Substitutions in a minibinder against a DUF192 domain-containing protein

The target is a DUF192 domain-containing protein from an unclassified Paenibacillus.

Target sequence: MKLVLPESGHVVAEEVWVAATFYRRLKGLMFSSELPEGCCMYIRPCRSVHTFFMNYSIDVVHLDAKHRVVGLEQALAPGKIGTSFPNSESVIEFPAGSIERNALQVGSMVQFES

Starting binder sequence: FPENMTEEEYEDFKELVAQMARKPETPVGAEVLRLVNGKTEADDITREEVEAVYDYMNELMNQ

The two are predicted to dock like this:
Amino acid sequence: MKLVLPESGHVVAEEVWVAATFYRRLKGLMFSSELPEGCCMYIRPCRSVHTFFMNYSIDVVHLDAKHRVVGLEQALAPGKIGTSFPNSESVIEFPAGSIERNALQVGSMVQFES
Amino acid sequence: FPENMTEEEYEDFKELVAQMARKPETPVGAEVLRLVNGKTEADDITREEVEAVYDYMNELMNQ
């Protein structure tokens, strides 16, 4: 499953990891050594993230029910609780720098493709 | 505490709690270790202790 910007067809991530169960949503990226480039984690439902038990920073994108970006957190450091945003219903966690590299902005639409 | 947690999900979460308790050098790990009464093995941790850790994690996430 890929993540794309539907207007341009630009591929933001080649591999999407989904966390939709209680355990997977809570665990997230805990105790992992890295989030590889080209990969992201889609967490739903989710209103804020944590970076406990991680050793690297991530970029976080908050989505509303229609998969529109409603919030951005760049380079969220380990051992933190992320910000919540109005209308956020899910999040995507990316390797740090992904927001800038992919020009993701509030108002951007994203799409999951097989 | 989730009422519809499967047995498998509960056992996985209990193991995660034990993993957190084995990292007391962090503030979150230290608090988890306290909540499970110094236990570091999943098989020793009671359901009541697991539920306390769940409540703690939810409080952290909603600060």

All structures and outcomes described here come from computation, and none was measured in an experiment.

Q: The first trial changes the binder's aspartate 12 to valine, glutamine 19 to isoleucine and glycine 29 to threonine. In your opinion, does predicted affinity go up or down?

A: Down, by a lot. In the starting design, Asp12 rests against the target's Tyr23, Gln19 meets its Phe31, and Gly29 grazes its Phe53. The variant cannot be placed reliably on the target, so its contacts offer no explanation. All three new residues are beta-branched, which may strain their helices.

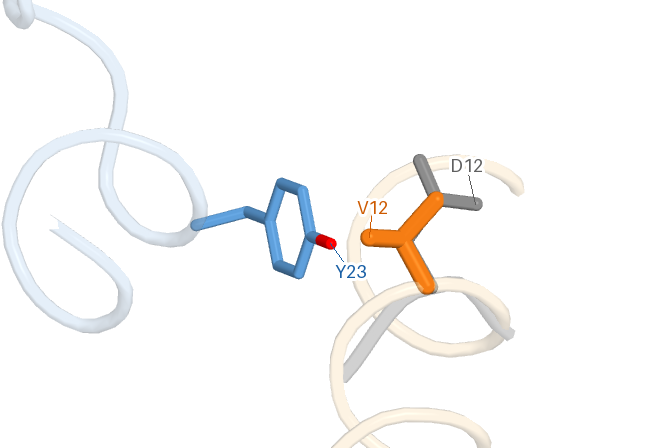
Aspartate 12 to valine beside the target's Tyr23, with the variant laid onto the earlier pose, the old side chain gray, the new one orange and the target blue. Dashes in these pictures mark polar contacts in a single prediction; the text follows the consensus of the predictions, so the two can differ.

Q: I'm tempted to drop the variant with asparagine 4 to glutamate, glutamate 9 to aspartate and methionine 61 to threonine. Would I miss a better binder?

A: Yes, it is predicted to bind better and becomes the running best. Asp9 settles against the target's Tyr23, where the longer glutamate only brushed its Thr21 and Phe22, and Glu4 just reaches its Arg25. Thr61 keeps the backbone hydrogen bond to the target's Ser48 and the contact with His50, although the binder's Met57 leaves the target's Leu26. Any of the three substitutions could supply the gain.

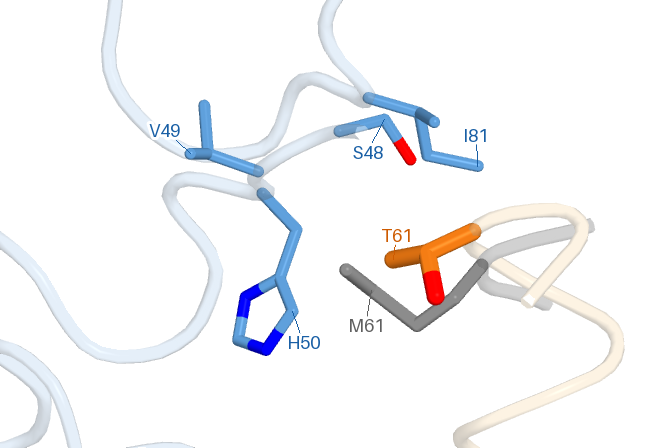
Methionine 61 to threonine, with the target's Ser48, Val49, His50 and Ile81.

Q: How does a variant with proline 2 to aspartate and alanine 52 to lysine bind compared with the running best?

A: It is predicted to bind more weakly. Binder position 2 still touches the target's Phe22, and position 52 has no lasting contact either way, so the contacts leave this unexplained. Losing the rigid proline may loosen the binder's opening loop.

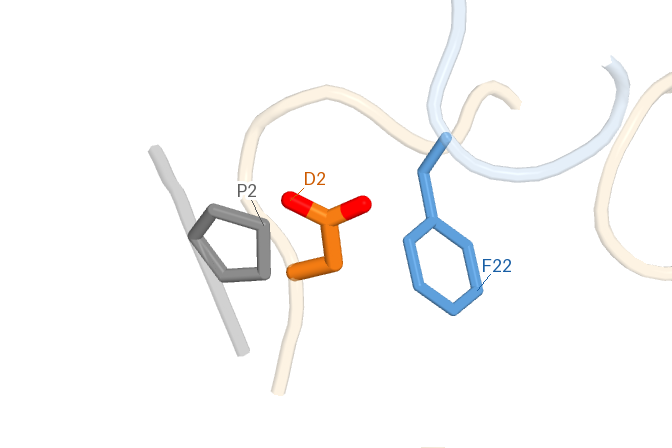
Proline 2 to aspartate beside the target's Phe22.

Q: Do methionine 5 to phenylalanine and aspartate 12 to tryptophan push the computed affinity up or down?

A: Down. Each new ring keeps its predecessor's target partner, Phe22 for position 5 and Tyr23 for position 12, but the binder's Asp9 loses its hold on Tyr23. The bulky tryptophan, a helical turn away, may crowd it out.

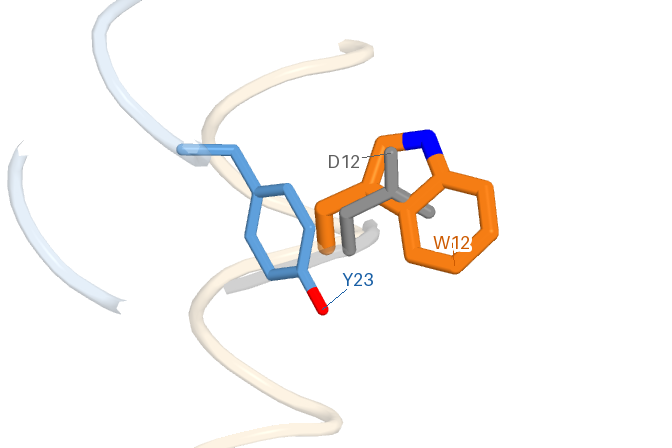
Aspartate 12 to tryptophan beside the target's Tyr23.

Q: Suppose I leave phenylalanine 13 to tyrosine off the panel. Would I overlook a better binder?

A: Yes, keep it. Predicted binding improves, making this the running best. Phe13 touched the target's Phe22 and Leu26, whereas Tyr13 here retains only Leu26, and the binder's Leu60 parts from the target's Ile81. The added hydroxyl is the only chemical difference, but the contacts do not show why it helps.

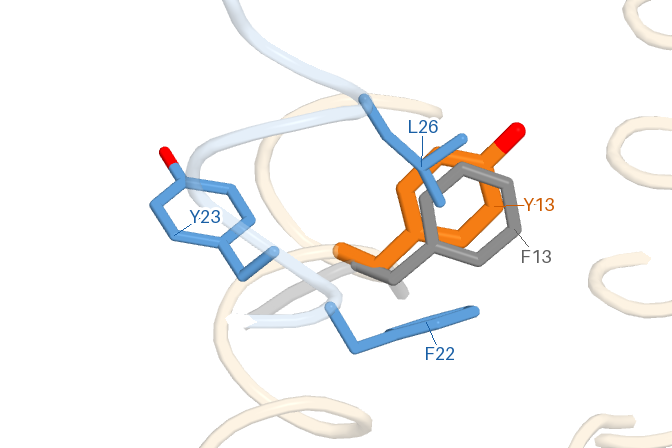
Phenylalanine 13 to tyrosine, with the target's Phe22, Tyr23 and Leu26.

Q: With methionine 5 to tyrosine and lysine 23 to glutamine, how does the binder compare with the running best?

A: It binds more tightly in the model, and both substitutions are carried forward. Tyr5 takes over the contact with the target's Phe22, and Gln23 those with its Phe31 and Phe53, while a salt bridge that had formed between the binder's Glu4 and the target's Arg25 is lost. Ring-to-ring packing at position 5 may help, as may removing a charge beside two phenylalanines, but the trial cannot separate them.

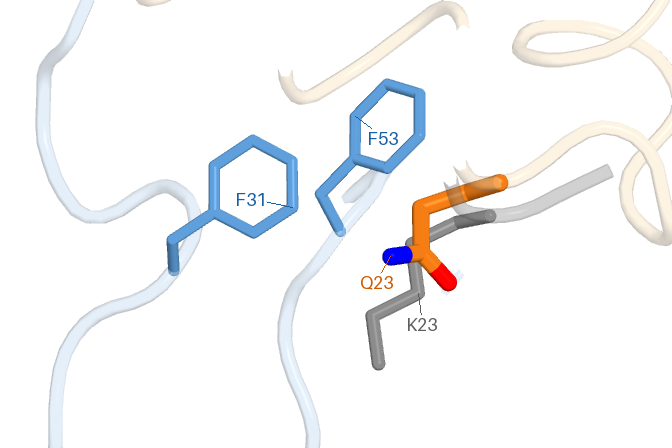
Lysine 23 to glutamine, with the target's Phe31 and Phe53.

Q: Which way would you expect tyrosine 5 to tryptophan to move the affinity?

A: Down, according to the prediction. The larger ring reaches the target's Leu26 as well as Phe22. However, the binder's Tyr13, which touches Phe22 again in the running best, now loses that contact. Tryptophan seems to gain its surface at a neighbor's expense.

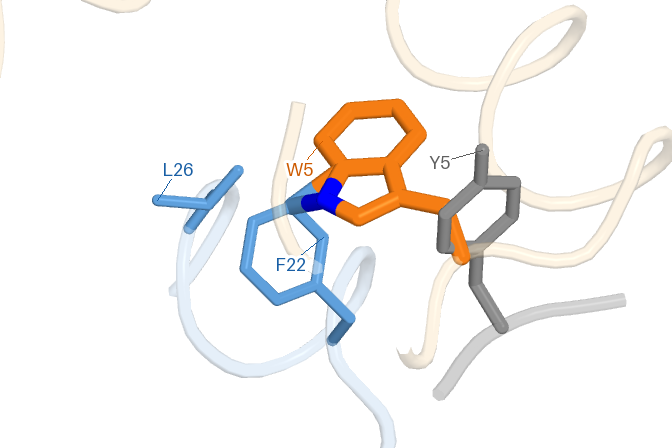
Tyrosine 5 to tryptophan, with the target's Phe22 and Leu26.

Q: I'm tempted to skip phenylalanine 1 to isoleucine paired with aspartate 12 to tyrosine. Would that cost me a better binder?

A: No, drop it, as predicted binding declines sharply. Ile1 only skims the target's Phe22, where Phe1 made steady contact, and Tyr12 stays on the target's Tyr23. The binder's Tyr13 gains a hydrogen bond to that tyrosine's backbone, but Asp9 and Gln23 lose the target's Phe22 and Phe31, respectively. The new bond apparently cannot make up for the lost packing.

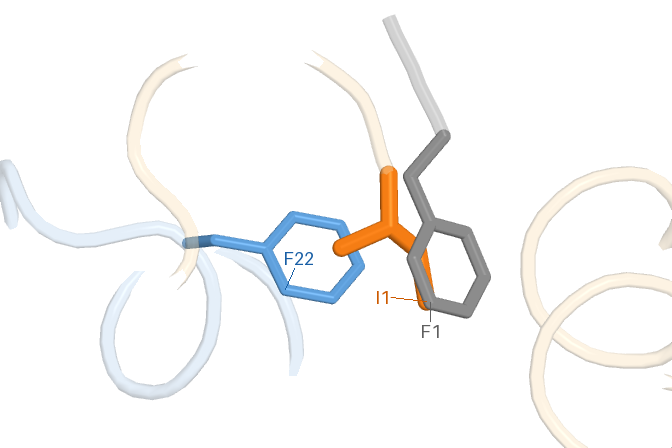
Phenylalanine 1 to isoleucine beside the target's Phe22.

Q: How would you describe binding, relative to the running best, after aspartate 12 to glutamate, leucine 16 to glutamine and leucine 60 to methionine?

A: It is predicted to be far weaker. Leu16 lay among the target's Tyr23, Lys27, Met30 and Phe31, while Gln16 gives up Tyr23 and trades packing against Met30 for a hydrogen bond to its backbone. Met60 keeps the target's Phe52 but loses Ile81. The binder shifts, with Glu12 and Asp9 forming salt bridges to the target's Lys27 and Arg24, while Phe1, Asp9 and Tyr13 all leave its Phe22. These polar links look like a poor exchange for nonpolar contact.

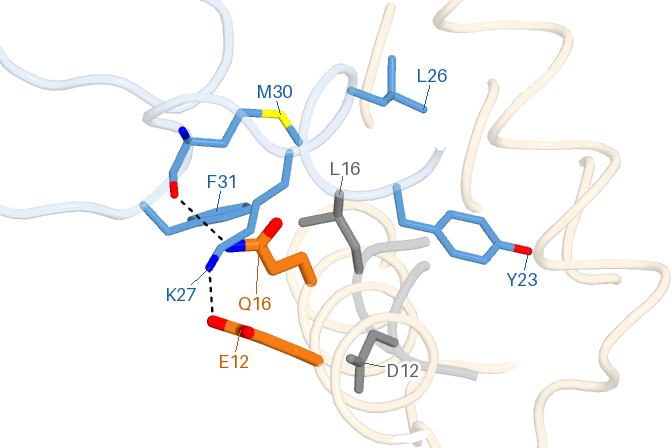
Leucine 16 to glutamine and aspartate 12 to glutamate, with the target's Tyr23, Leu26, Lys27, Met30 and Phe31.

Q: I'd welcome your view on threonine 61 to phenylalanine. Does modelled affinity rise or fall?

A: It falls steeply. In the running best, Thr61 fits against the target's Ser48, Val49 and His50. Phe61 keeps the backbone hydrogen bond to Ser48 but lies against the target's His50, Phe52 and Ile81. The binder's Met57 and Leu60 lose His50 and Phe52, respectively, suggesting that the ring intrudes on surface they already covered.

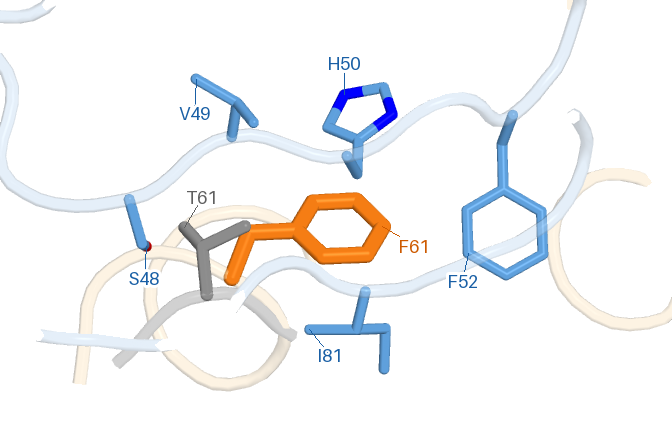
Threonine 61 to phenylalanine, with the target's Ser48, Val49, His50, Phe52 and Ile81.

Q: If I discard tyrosine 13 to isoleucine combined with valine 28 to tyrosine, am I losing a better binder?

A: No, computed binding is much poorer. Ile13 exchanges the target's Leu26 for Tyr23, and Tyr28 holds its Phe52 but lets go of Phe53. The binder's Leu16 and Met57 pick up Leu26, yet Asp9 loses the target's Phe22 and Tyr23, and Gln23 loses its Phe31. Either change of shape could be upsetting the fit against these rings.

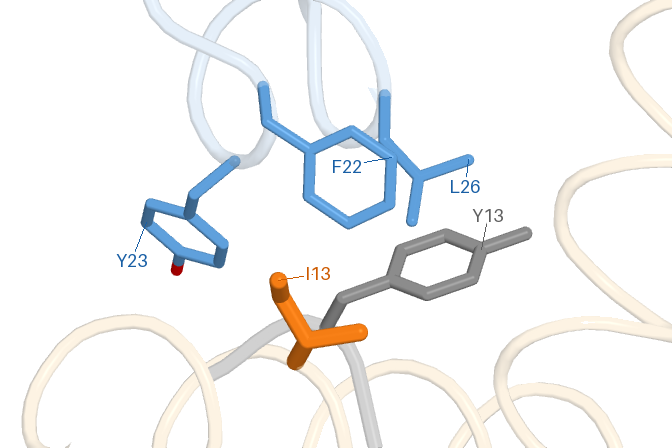
Tyrosine 13 to isoleucine, with the target's Phe22, Tyr23 and Leu26.

Q: How does valine 28 to alanine, on its own, compare with the running best?

A: Its predicted binding is weaker. Ala28 still meets the target's Phe52 and Phe53, so the partners are unchanged. With two fewer carbons, it probably fills the space against those rings less completely.

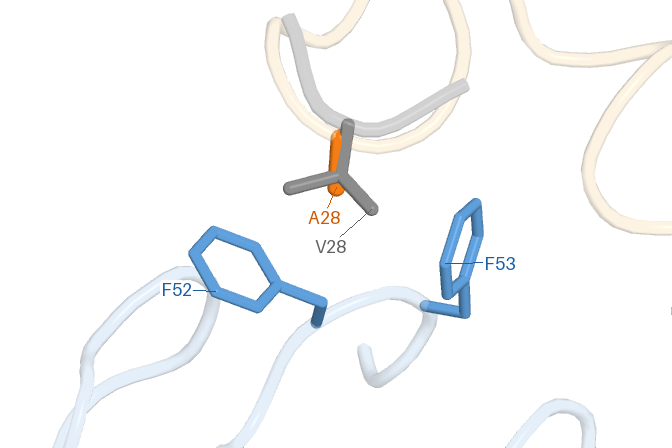
Valine 28 to alanine, with the target's Phe52 and Phe53.

Q: Do you think tyrosine 5 to isoleucine and glycine 29 to isoleucine send predicted affinity up or down?

A: Far down. Ile5 remains on the target's Phe22, and Ile29 presses against its Phe53, which glycine hardly reached, so the contacts alone do not explain the drop. Position 5 may miss its ring, or position 29 may lack room for a branched side chain, which would also fit the first trial.

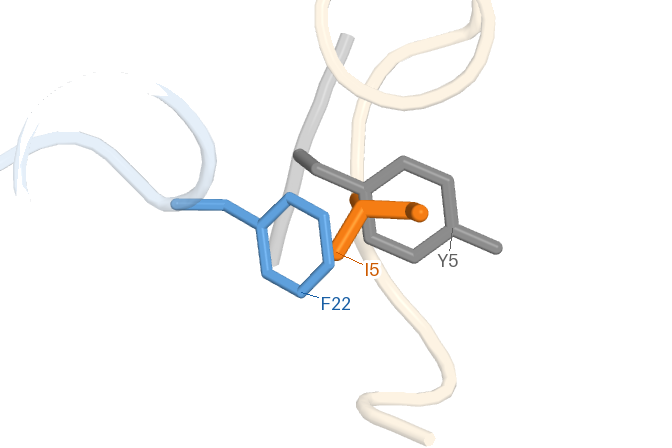
Tyrosine 5 to isoleucine beside the target's Phe22.

Q: I could drop the variant with phenylalanine 1 to isoleucine, glutamate 4 to tryptophan and leucine 16 to glutamine. Would a better binder go with it?

A: No, it is expected to bind far more weakly. Ile1 comes away from the target's Phe22, and Trp4, like the glutamate, only grazes it. Gln16 keeps the target's Lys27 and Phe31 but loses Tyr23 and Met30. The binder's Asp12 gains a hydrogen bond to Tyr23 and a salt bridge to Lys27, while its Asp9 and Tyr13 leave Phe22. Again, polar gains seem unable to replace packing.

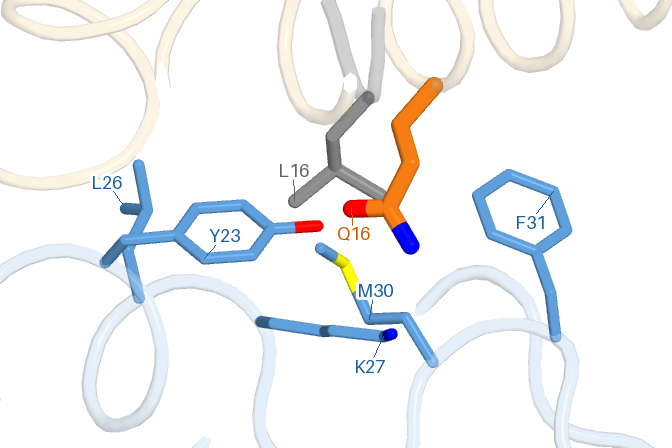
Leucine 16 to glutamine, with the target's Tyr23, Leu26, Lys27, Met30 and Phe31.

Q: How does a binder with leucine 16 to aspartate and glutamine 23 to tryptophan fare against the running best?

A: It binds less tightly in the prediction. Asp16 forms a hydrogen bond to the target's Tyr23 and a salt bridge to its Lys27, but no longer reaches Met30. Trp23 keeps the target's Phe53 and loses Phe31. Burying a charge where leucine sat may cost more than the new bonds return, though the tryptophan could share the blame.

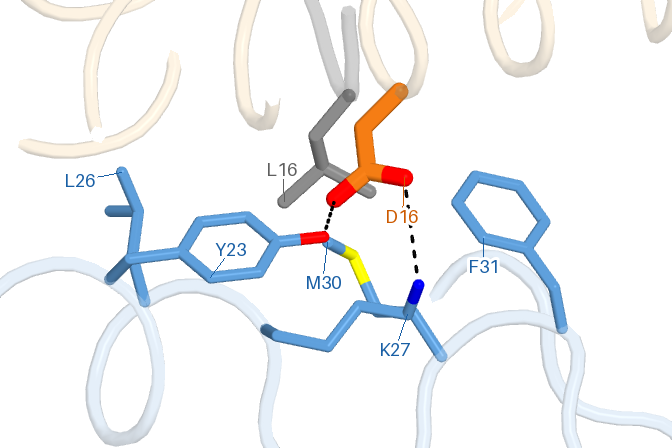
Leucine 16 to aspartate, with the target's Tyr23, Leu26, Lys27, Met30 and Phe31.

Q: Does aspartate 12 to asparagine push the computed affinity up or down?

A: Neither direction, it seems, so Asp12 stays. Asparagine is nearly the same size and leans on the target's Tyr23 as aspartate does. This suggests that the negative charge matters little here.

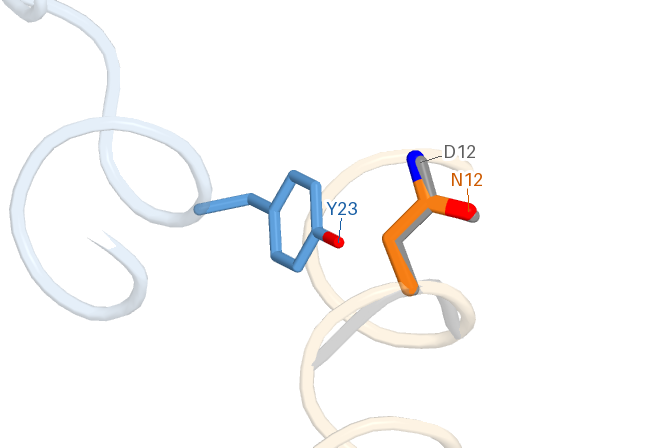
Aspartate 12 to asparagine beside the target's Tyr23.

Q: I'm tempted to set aside tyrosine 5 to methionine, threonine 26 to histidine and threonine 61 to methionine, made together. Would I miss a better binder?

A: No, predicted binding declines. His26 gains packing with the target's Phe52 and Phe53 and a hydrogen bond to the Phe53 backbone. However, Met61 lacks the backbone hydrogen bond to the target's Ser48, and although Met5 stays on its Phe22, the binder's Phe1 slips off. Restoring the two original methionines may outweigh whatever the histidine offers.

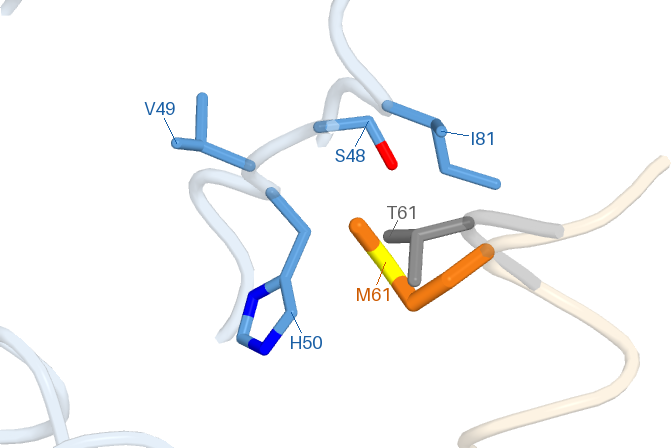
Threonine 61 to methionine, with the target's Ser48, Val49, His50 and Ile81.

Q: How does binding compare with the running best after glutamate 3 to glutamine, glutamate 4 to aspartate and tyrosine 54 to methionine?

A: It is modelled as weaker. Glu3 touched the target's Phe22 and formed a salt bridge with its Arg25, whereas neither Gln3 nor Asp4 makes a lasting contact. Met54 keeps the target's Leu26 but loses Phe22, which the binder's Tyr5 and Asp9 also leave. Uncovering that ring is a plausible cause, though no single substitution can be blamed.

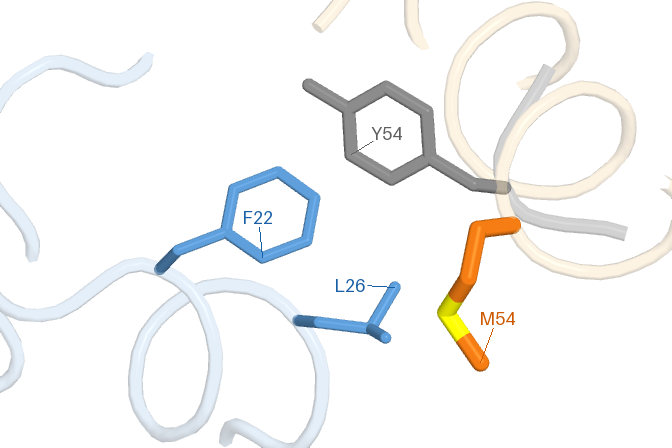
Tyrosine 54 to methionine, with the target's Phe22 and Leu26.

The best design overall comes from the sixth trial and is predicted to bind far better than the start, with a confidently modelled interface. It carries asparagine 4 to glutamate, methionine 5 to tyrosine, glutamate 9 to aspartate, phenylalanine 13 to tyrosine, lysine 23 to glutamine and methionine 61 to threonine.

Final binder sequence: FPEEYTEEDYEDYKELVAQMARQPETPVGAEVLRLVNGKTEADDITREEVEAVYDYMNELTNQ

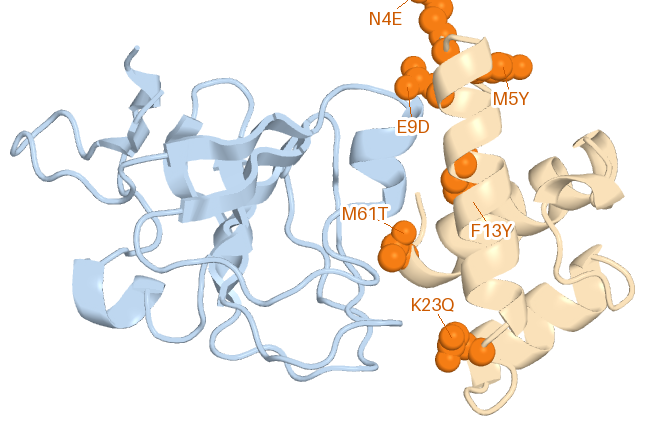
The whole final complex, with the target pale blue, the binder pale orange and the side chains that differ from the start as orange spheres.

The predictions favor a binder that covers this target's exposed aromatic rings with closely fitted side chains. Around the target's Phe22, Tyr23 and Leu26, that means aromatic residues at binder positions 1, 5, 13 and 54, with the clearest evidence for tyrosine at 13. Short polar residues suit positions 9 and 12, and Glu3 pairs with the target's Arg25.

Further along, the favored binder sets the nonpolar Leu16 against the target's Met30 and Phe31, while Gln19, Met20 and the neutral Gln23 cover the patch formed by its Phe31 and Phe53. Medium-sized nonpolar residues, Val28 and Leu60, meet the target's Phe52. The compact Thr61 lies along the target's Ser48 to His50 and hydrogen bonds to Ser48 through its backbone.

The predictions disfavor tryptophan at binder position 5, phenylalanine at 61 and alanine at 28, each tested alone. Less directly, combined substitutions argue against large rings at 12, polar residues at 16 and branched residues at 29. They also advise against buying a hydrogen bond or salt bridge at the price of packing around the target's Phe22 and Phe31.